Biochemist: The target is cystatin-F from the grouper Epinephelus, a member of the cystatin family of cysteine protease inhibitors, and the design is a 72-residue minibinder.

Target: MMGPKTLLLVSLLTVLAVTSAEGSQDGGPMVGTWRDISKMDPGPLQAVDSAVSFYNNMSNDIFIFKPLSITRAQMKVVEGALYAVDLDMTRTVCRKRDNNRDLSNCDVQPEGDDLHQTFQCHTEVWVIPWENKTMVRQFTCSS

Starting binder: DEEIERLLERARELASNSEDSEQFEKFYSEAQQFYQRAERAEDPEDKEEAIEDLKAYGLSFARYLKRKREEQ

Where does it sit?

Structural biologist: Its three helices lie against the target's leucine-rich N-terminal helix and a surface around target Arg35, Met75, Val77, Pro129 and Trp130. All structures and changes in binding here are computed, not measured. Each mutant is compared with the reference, the best design so far.

Biochemist: In binder helix 2, Tyr28 rests on target Leu8 and Arg37 lies near target Arg35, a like charge. Does Y28Q with R37A gain or lose affinity?

Structural biologist: It is predicted to lose a great deal. Gln28 meets target Val10 and hydrogen-bonds to Ser11, while Ala37 hardly reaches Arg35. The binder shifts, taking its Phe34 and Tyr57 off target Val77. That lost packing may outweigh any relief of repulsion, but neither mutation can be blamed alone.

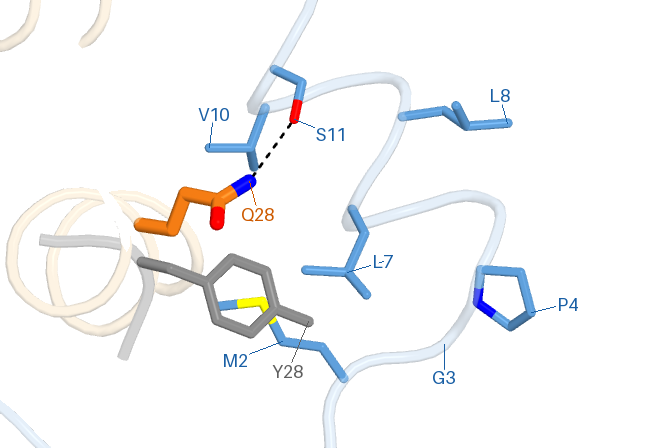
Y28Q near target Leu8, Val10 and Ser11, with the old side chain gray, the new one orange and target residues blue. These views use one predicted model apiece and draw its polar contacts as dashes; the description keeps to bonds found in a majority of the models.

Biochemist: Gln33, also in helix 2, grazes target Gly43, Pro44 and Tyr83. Is the binder improved by Q33H?

Structural biologist: It appears not; predicted binding hardly changes. His33 lies against target Pro42, and binder Arg37 pairs with target Asp41, but these contacts seem to add little.

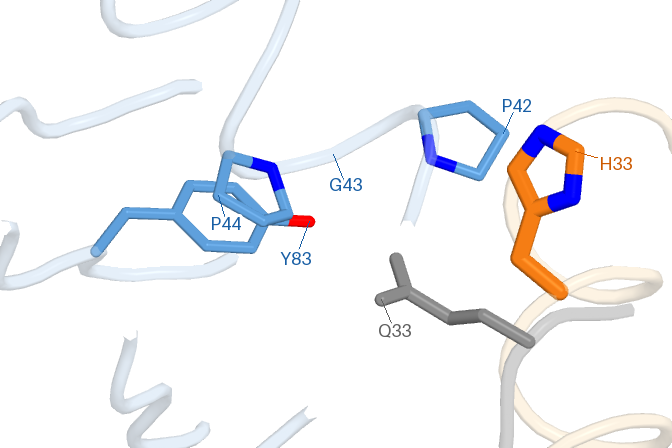
Q33H beside target Pro42, Gly43, Pro44 and Tyr83.

Biochemist: Ala56 in helix 3 touches target Val77. Is A56L, together with Q33H, deleterious?

Structural biologist: No, the prediction is favorable, and this pair becomes the reference. His33 again meets target Pro42, and Leu56 keeps the Val77 contact. Since Q33H alone was neutral, leucine seems to make the difference, probably by covering the hydrophobic valine more fully.

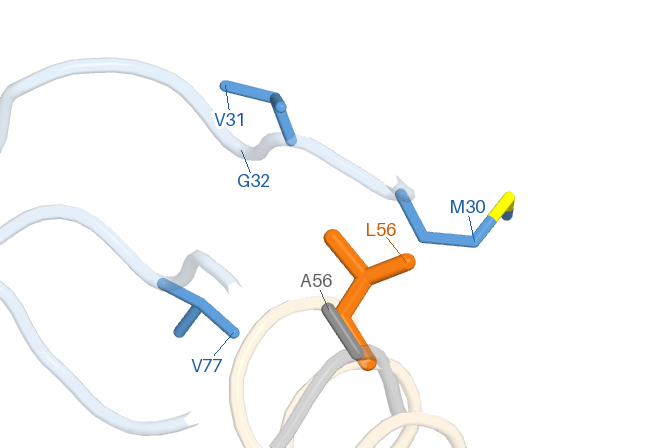
A56L with target Met30, Val31, Gly32 and Val77.

Biochemist: Binder Arg37 now forms a salt bridge with target Asp41, while Asp46 in helix 3 has no lasting contact. Would you expect R37I with D46L to help?

Structural biologist: No, it should hinder engagement severely. Binder Ile37 meets the target's own Ile37, and Leu46 only brushes target Arg35. Binder Arg40 takes over the bridge, but Phe34 leaves target Val77, and Glu49 and Asp53 stop packing against target Arg35. The added hydrophobic groups apparently cannot repay that disruption.

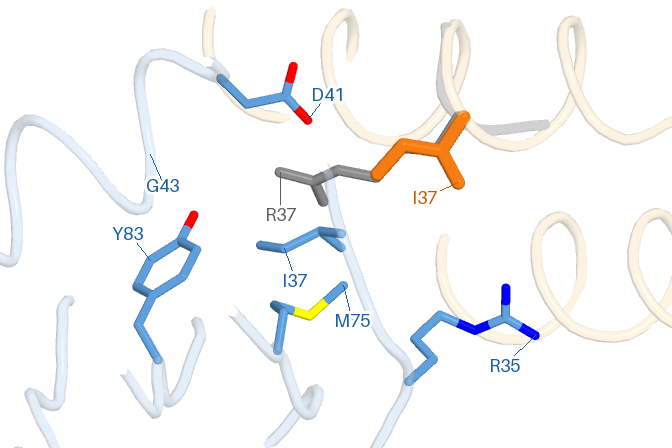
R37I among target Arg35, Ile37, Asp41 and Met75.

Biochemist: Glu39 in helix 2 skims target Met1, and Tyr57 in helix 3 contacts target Val77, Gly80 and Trp130. How would you characterise E39P with Y57F?

Structural biologist: Impaired binding, as modelled. Phe57 keeps those partners and adds target Pro129, while Pro39 holds nothing steadily. Binder Phe34 loses target Val77, and the bridge to target Asp41 breaks. Proline may distort helix 2, although the missing tyrosine hydroxyl could also matter.

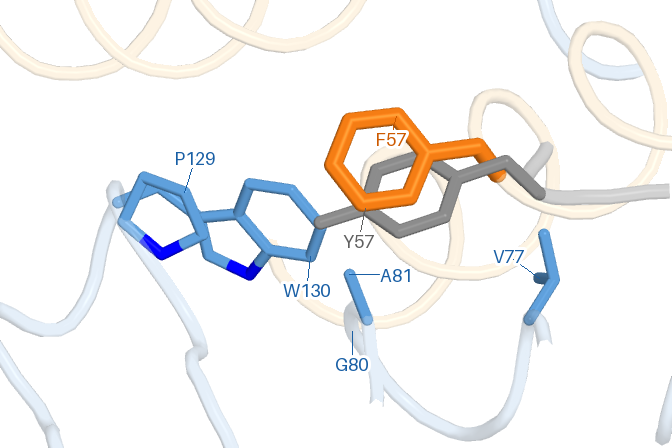
Y57F with target Val77, Gly80, Pro129 and Trp130.

Biochemist: Lys26 in helix 2 lies along target Pro129 and Trp130 and hydrogen-bonds to Asn132. Does K26P do anything to binding?

Structural biologist: Yes, it weakens it in the prediction. Pro26 retains only target Pro129. Binder Tyr57 also loses target Val77, and Arg67 its bridge to target Glu131, so the cost may come partly from disturbing neighbors in this pose.

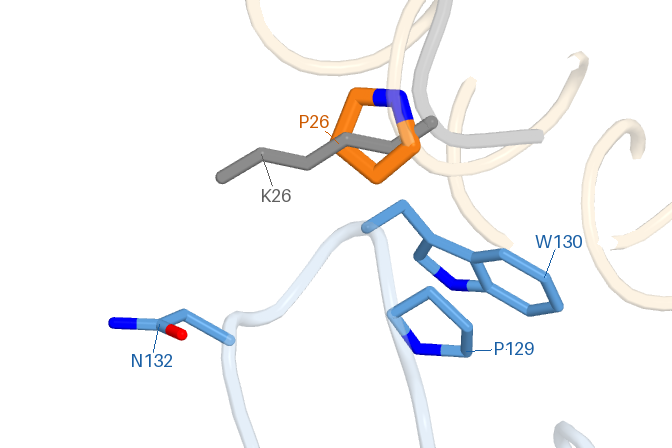
K26P beside target Pro129, Trp130 and Asn132.

Biochemist: In helix 3, Ser60 touches target Glu79 and hydrogen-bonds to the Gly80 backbone; Ala62 has no stable partner. Does S60N with A62L raise or lower affinity?

Structural biologist: Neither, by the prediction. Asn60 bonds instead to the backbone of target Met30 and Val78, and Leu62 just reaches target Leu13. It looks like an even exchange of polar contacts.

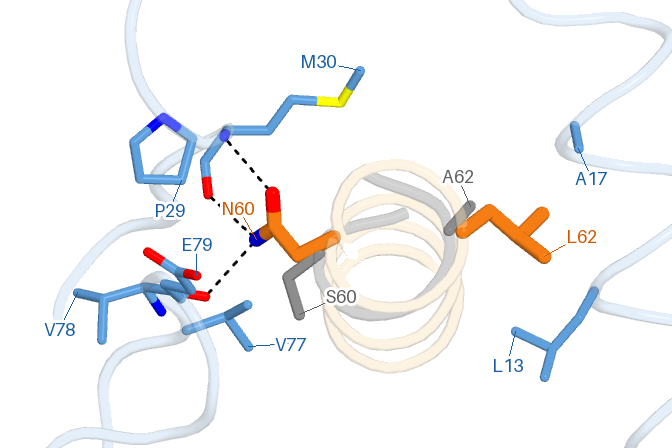
S60N and A62L with target Leu13, Met30, Val78 and Glu79.

Biochemist: Is the binder improved by S60N alone, replacing the serine that bonds to target Gly80?

Structural biologist: Apparently not; computed binding is about the same. Asn60 makes the same two backbone bonds and rests against target Pro29, Met30 and Glu79. Either small polar residue seems able to find backbone partners here.

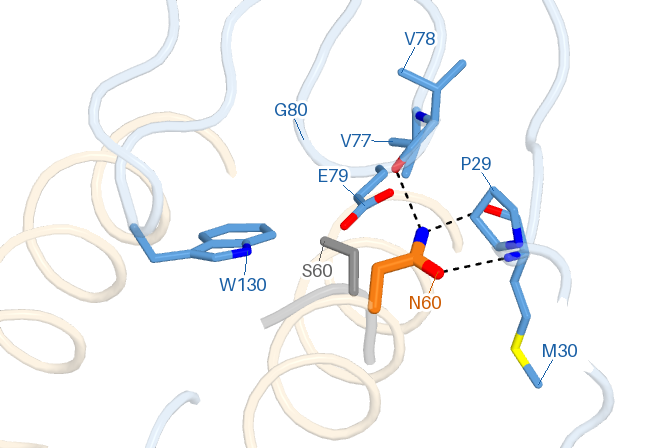
S60N among target Pro29, Met30, Val78, Glu79 and Gly80.

Biochemist: Glu49 in helix 3 packs against target Arg35 and forms a salt bridge with it. Is E49D harmful?

Structural biologist: No, it is predicted to be neutral. Asp49 keeps both interactions, suggesting that the flexible arginine can accommodate a shorter acid.

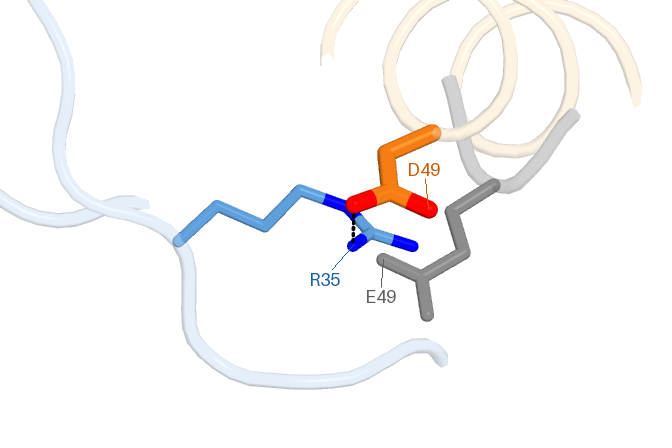
E49D opposite target Arg35.

Biochemist: Back to binder Lys26, on target Pro129, Trp130 and Asn132. Should K26E help engagement?

Structural biologist: No, it should hinder it. Glu26 keeps only target Pro129, and binder Asp53 stops packing on target Arg35 as the pose moves. Proline lost the same local contacts, so charge reversal need not be the cause.

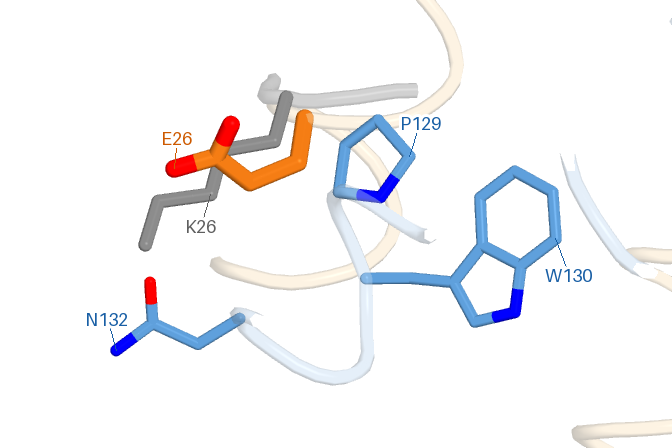
K26E beside target Pro129, Trp130 and Asn132.

Biochemist: Binder Tyr57 spans target Val77, Gly80 and Trp130. What is the outcome of Y57K?

Structural biologist: Predicted binding is badly impaired. The complex has no reliable modelled arrangement, so I cannot describe new contacts. Presumably a charged, flexible chain is a poor substitute for a ring in this hydrophobic patch.

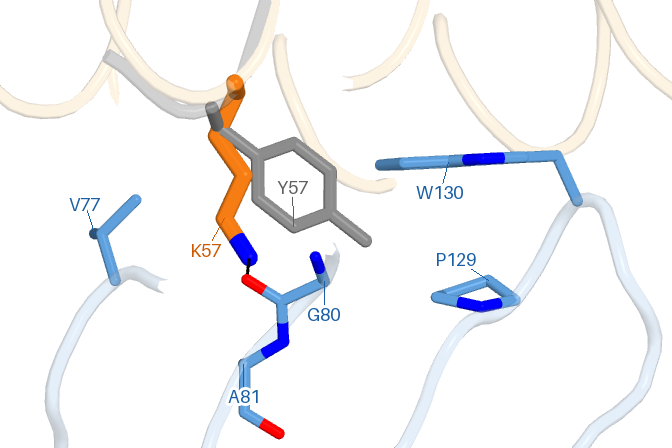
Y57K with target Val77, Gly80 and Trp130.

Biochemist: Phe34 in helix 2 covers target Met75 and Val77. Does F34M affect binding at all?

Structural biologist: Yes, the modelled binding weakens. Met34 holds only target Met75, and binder Glu49 and Asp53 lose their packing on target Arg35. Hydrophobicity alone seems insufficient; the broad ring probably spans both strand residues better.

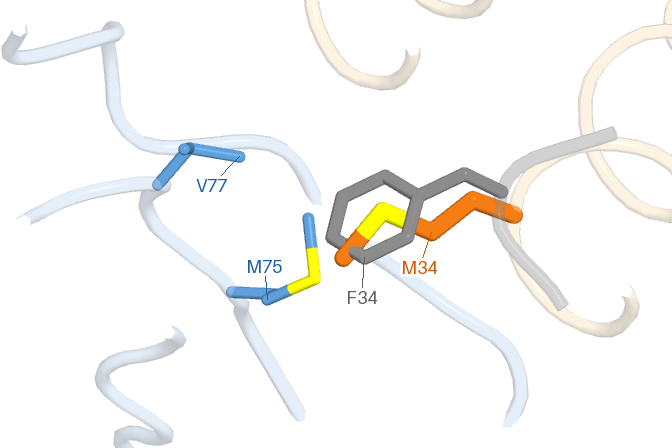
F34M against target Met75 and Val77.

Biochemist: Binder Leu8 in helix 1 has no consistent contact, and Arg67 in helix 3 pairs with target Glu131. Does L8S with R67N gain or lose affinity?

Structural biologist: It loses predicted affinity. Ser8 touches the target's Leu8, and Asn67 has no steady partner. The missing bridge might contribute, but the neutral S60N and A62L pair lost it too. Serine could also loosen helix 1.

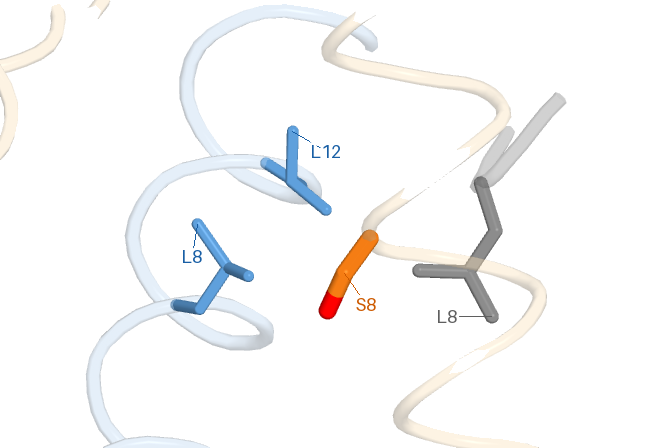
L8S near target Leu8 and Leu12, with the old binder laid onto the new pose.

Biochemist: Is the binder improved by K26G, removing the side chain that reaches target Pro129, Trp130 and Asn132?

Structural biologist: It appears not; predicted binding worsens. Gly26 scarcely reaches target Pro129, and binder Ser60 and Arg67 lose their bonds to target Gly80 and Glu131. On this reference, lysine's reach seems useful.

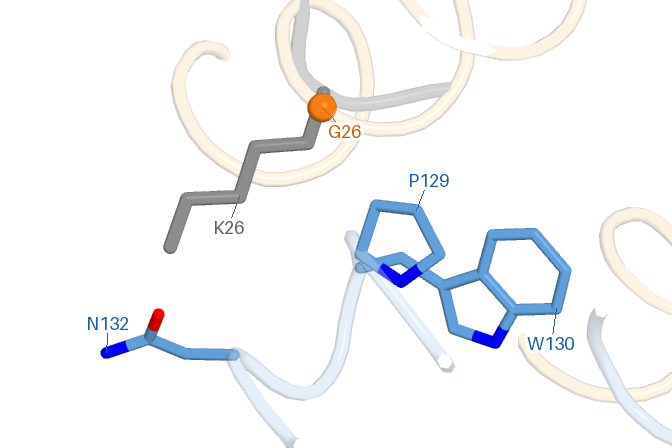
K26G beside target Pro129, Trp130 and Asn132.

Biochemist: Binder Ala62 has no regular contact with the target. Is A62L deleterious by itself?

Structural biologist: No, it comes out neutral in the prediction. Leu62 finds no steady partner either, so the extra bulk seems unused. Binder Ser60 loses its bond to target Gly80 without evident cost.

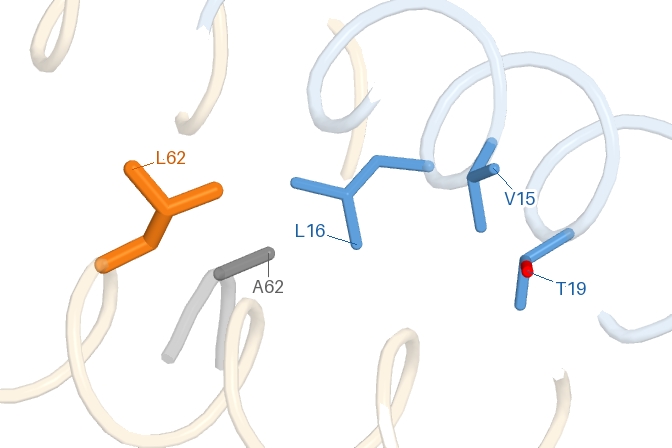
A62L with target Val15, Leu16 and Thr19.

Biochemist: Tyr35 in helix 2 only brushes target Met2. Would you expect Y35K to help?

Structural biologist: Yes, it should, and it joins Q33H and A56L in the reference. Lys35 has no lasting target contact, so its own contacts don't explain the gain. The pose shifts, bringing binder Ile4 onto target Leu16 and binder Leu14 onto target Leu8 and Leu12. Removing the ring may let the target's N-terminal helix settle better against helix 1.

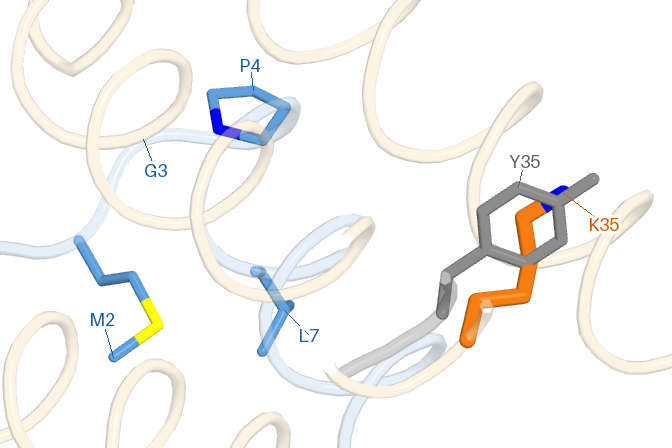
Y35K near target Met2, Gly3, Pro4 and Leu7.

Biochemist: In this reference, binder Ser60 bonds to the target Gly80 backbone and touches Trp130. How would you characterise S60N here?

Structural biologist: Predicted binding is essentially unchanged. Asn60 again bonds to the backbone of target Met30 and Val78, apparently an equivalent trade.

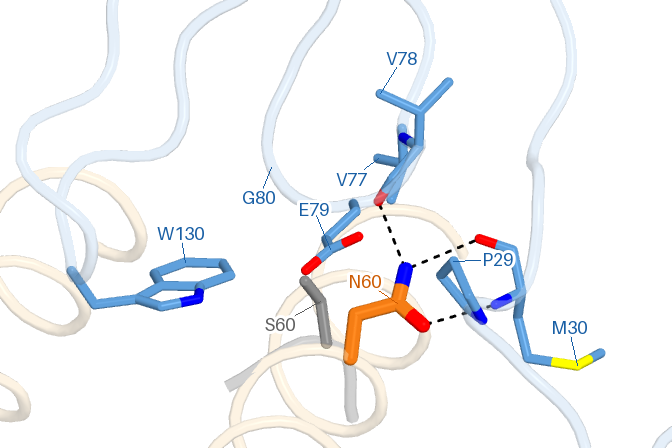
S60N among target Met30, Val78, Gly80 and Trp130.

Biochemist: Binder Lys26 still contacts target Pro129, Trp130 and Asn132. Does K26P do anything on this background?

Structural biologist: Not really; it is now predicted to be neutral. Pro26 again keeps only target Pro129, but binder Tyr57 and Arg67 hold their partners, and Ser18 and Asp20 gain contacts with target Lys5 and Thr6. These may compensate, so the lysine's value seems to depend on context.

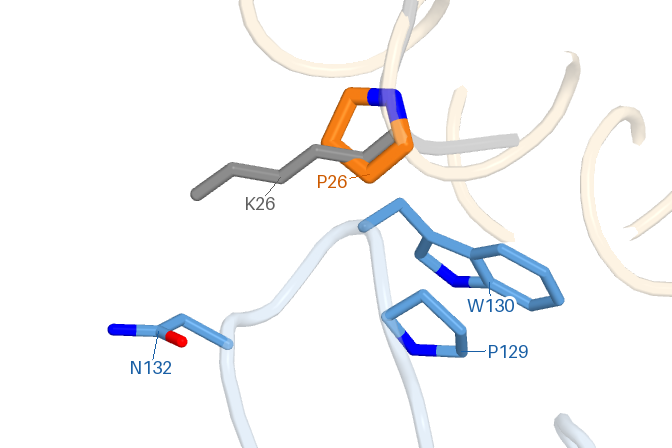
K26P with target Pro129, Trp130 and Asn132.

Biochemist: Which design is best overall?

Structural biologist: The one carrying Q33H, Y35K and A56L. It is predicted to bind better than the starting design, with a confidently modelled interface.

Final binder: DEEIERLLERARELASNSEDSEQFEKFYSEAQHFKQRAERAEDPEDKEEAIEDLKLYGLSFARYLKRKREEQ

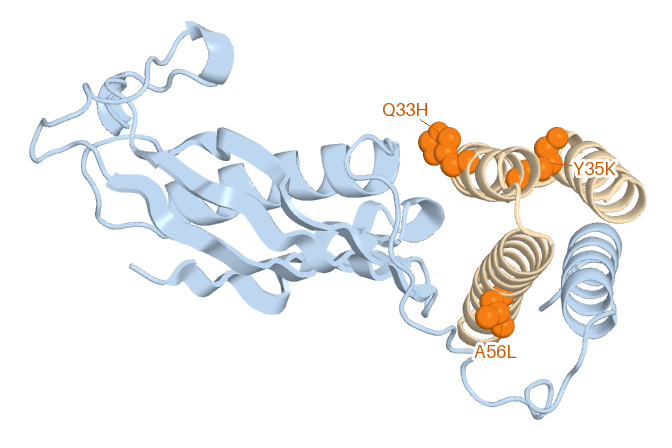
The whole final complex, with the target pale blue, the binder pale orange and side chains that differ from the start as orange spheres.

Biochemist: What does this target want from a binder?

Structural biologist: The predictions favor hydrophobic cover for target Met75, Val77 and Trp130: phenylalanine at binder position 34, leucine at 56 and tyrosine at 57. Binder Phe27, Phe61 and Tyr64 also surround Trp130, though their role is untested. The target's N-terminal helix takes nonpolar partners, including binder Ile4, Leu7 and Leu14, and lysine is preferred to tyrosine at binder position 35.

Around that core, the models favor acids at binder positions 49 and 53 facing target Arg35, with either length tolerated at 49, and serine or asparagine at 60 for backbone hydrogen bonds. Lysine is the safest choice at 26, and extra bulk at 62 brings no evident benefit.

They argue against lysine at 57 and methionine at 34. The paired mutations removing binder Arg37 or Arg67, or putting proline at 39, also fare poorly, though individual blame is unresolved. Above all, they favor keeping the binder's rings on target Val77, since every mutant modelled with one pulled away has weaker predicted binding.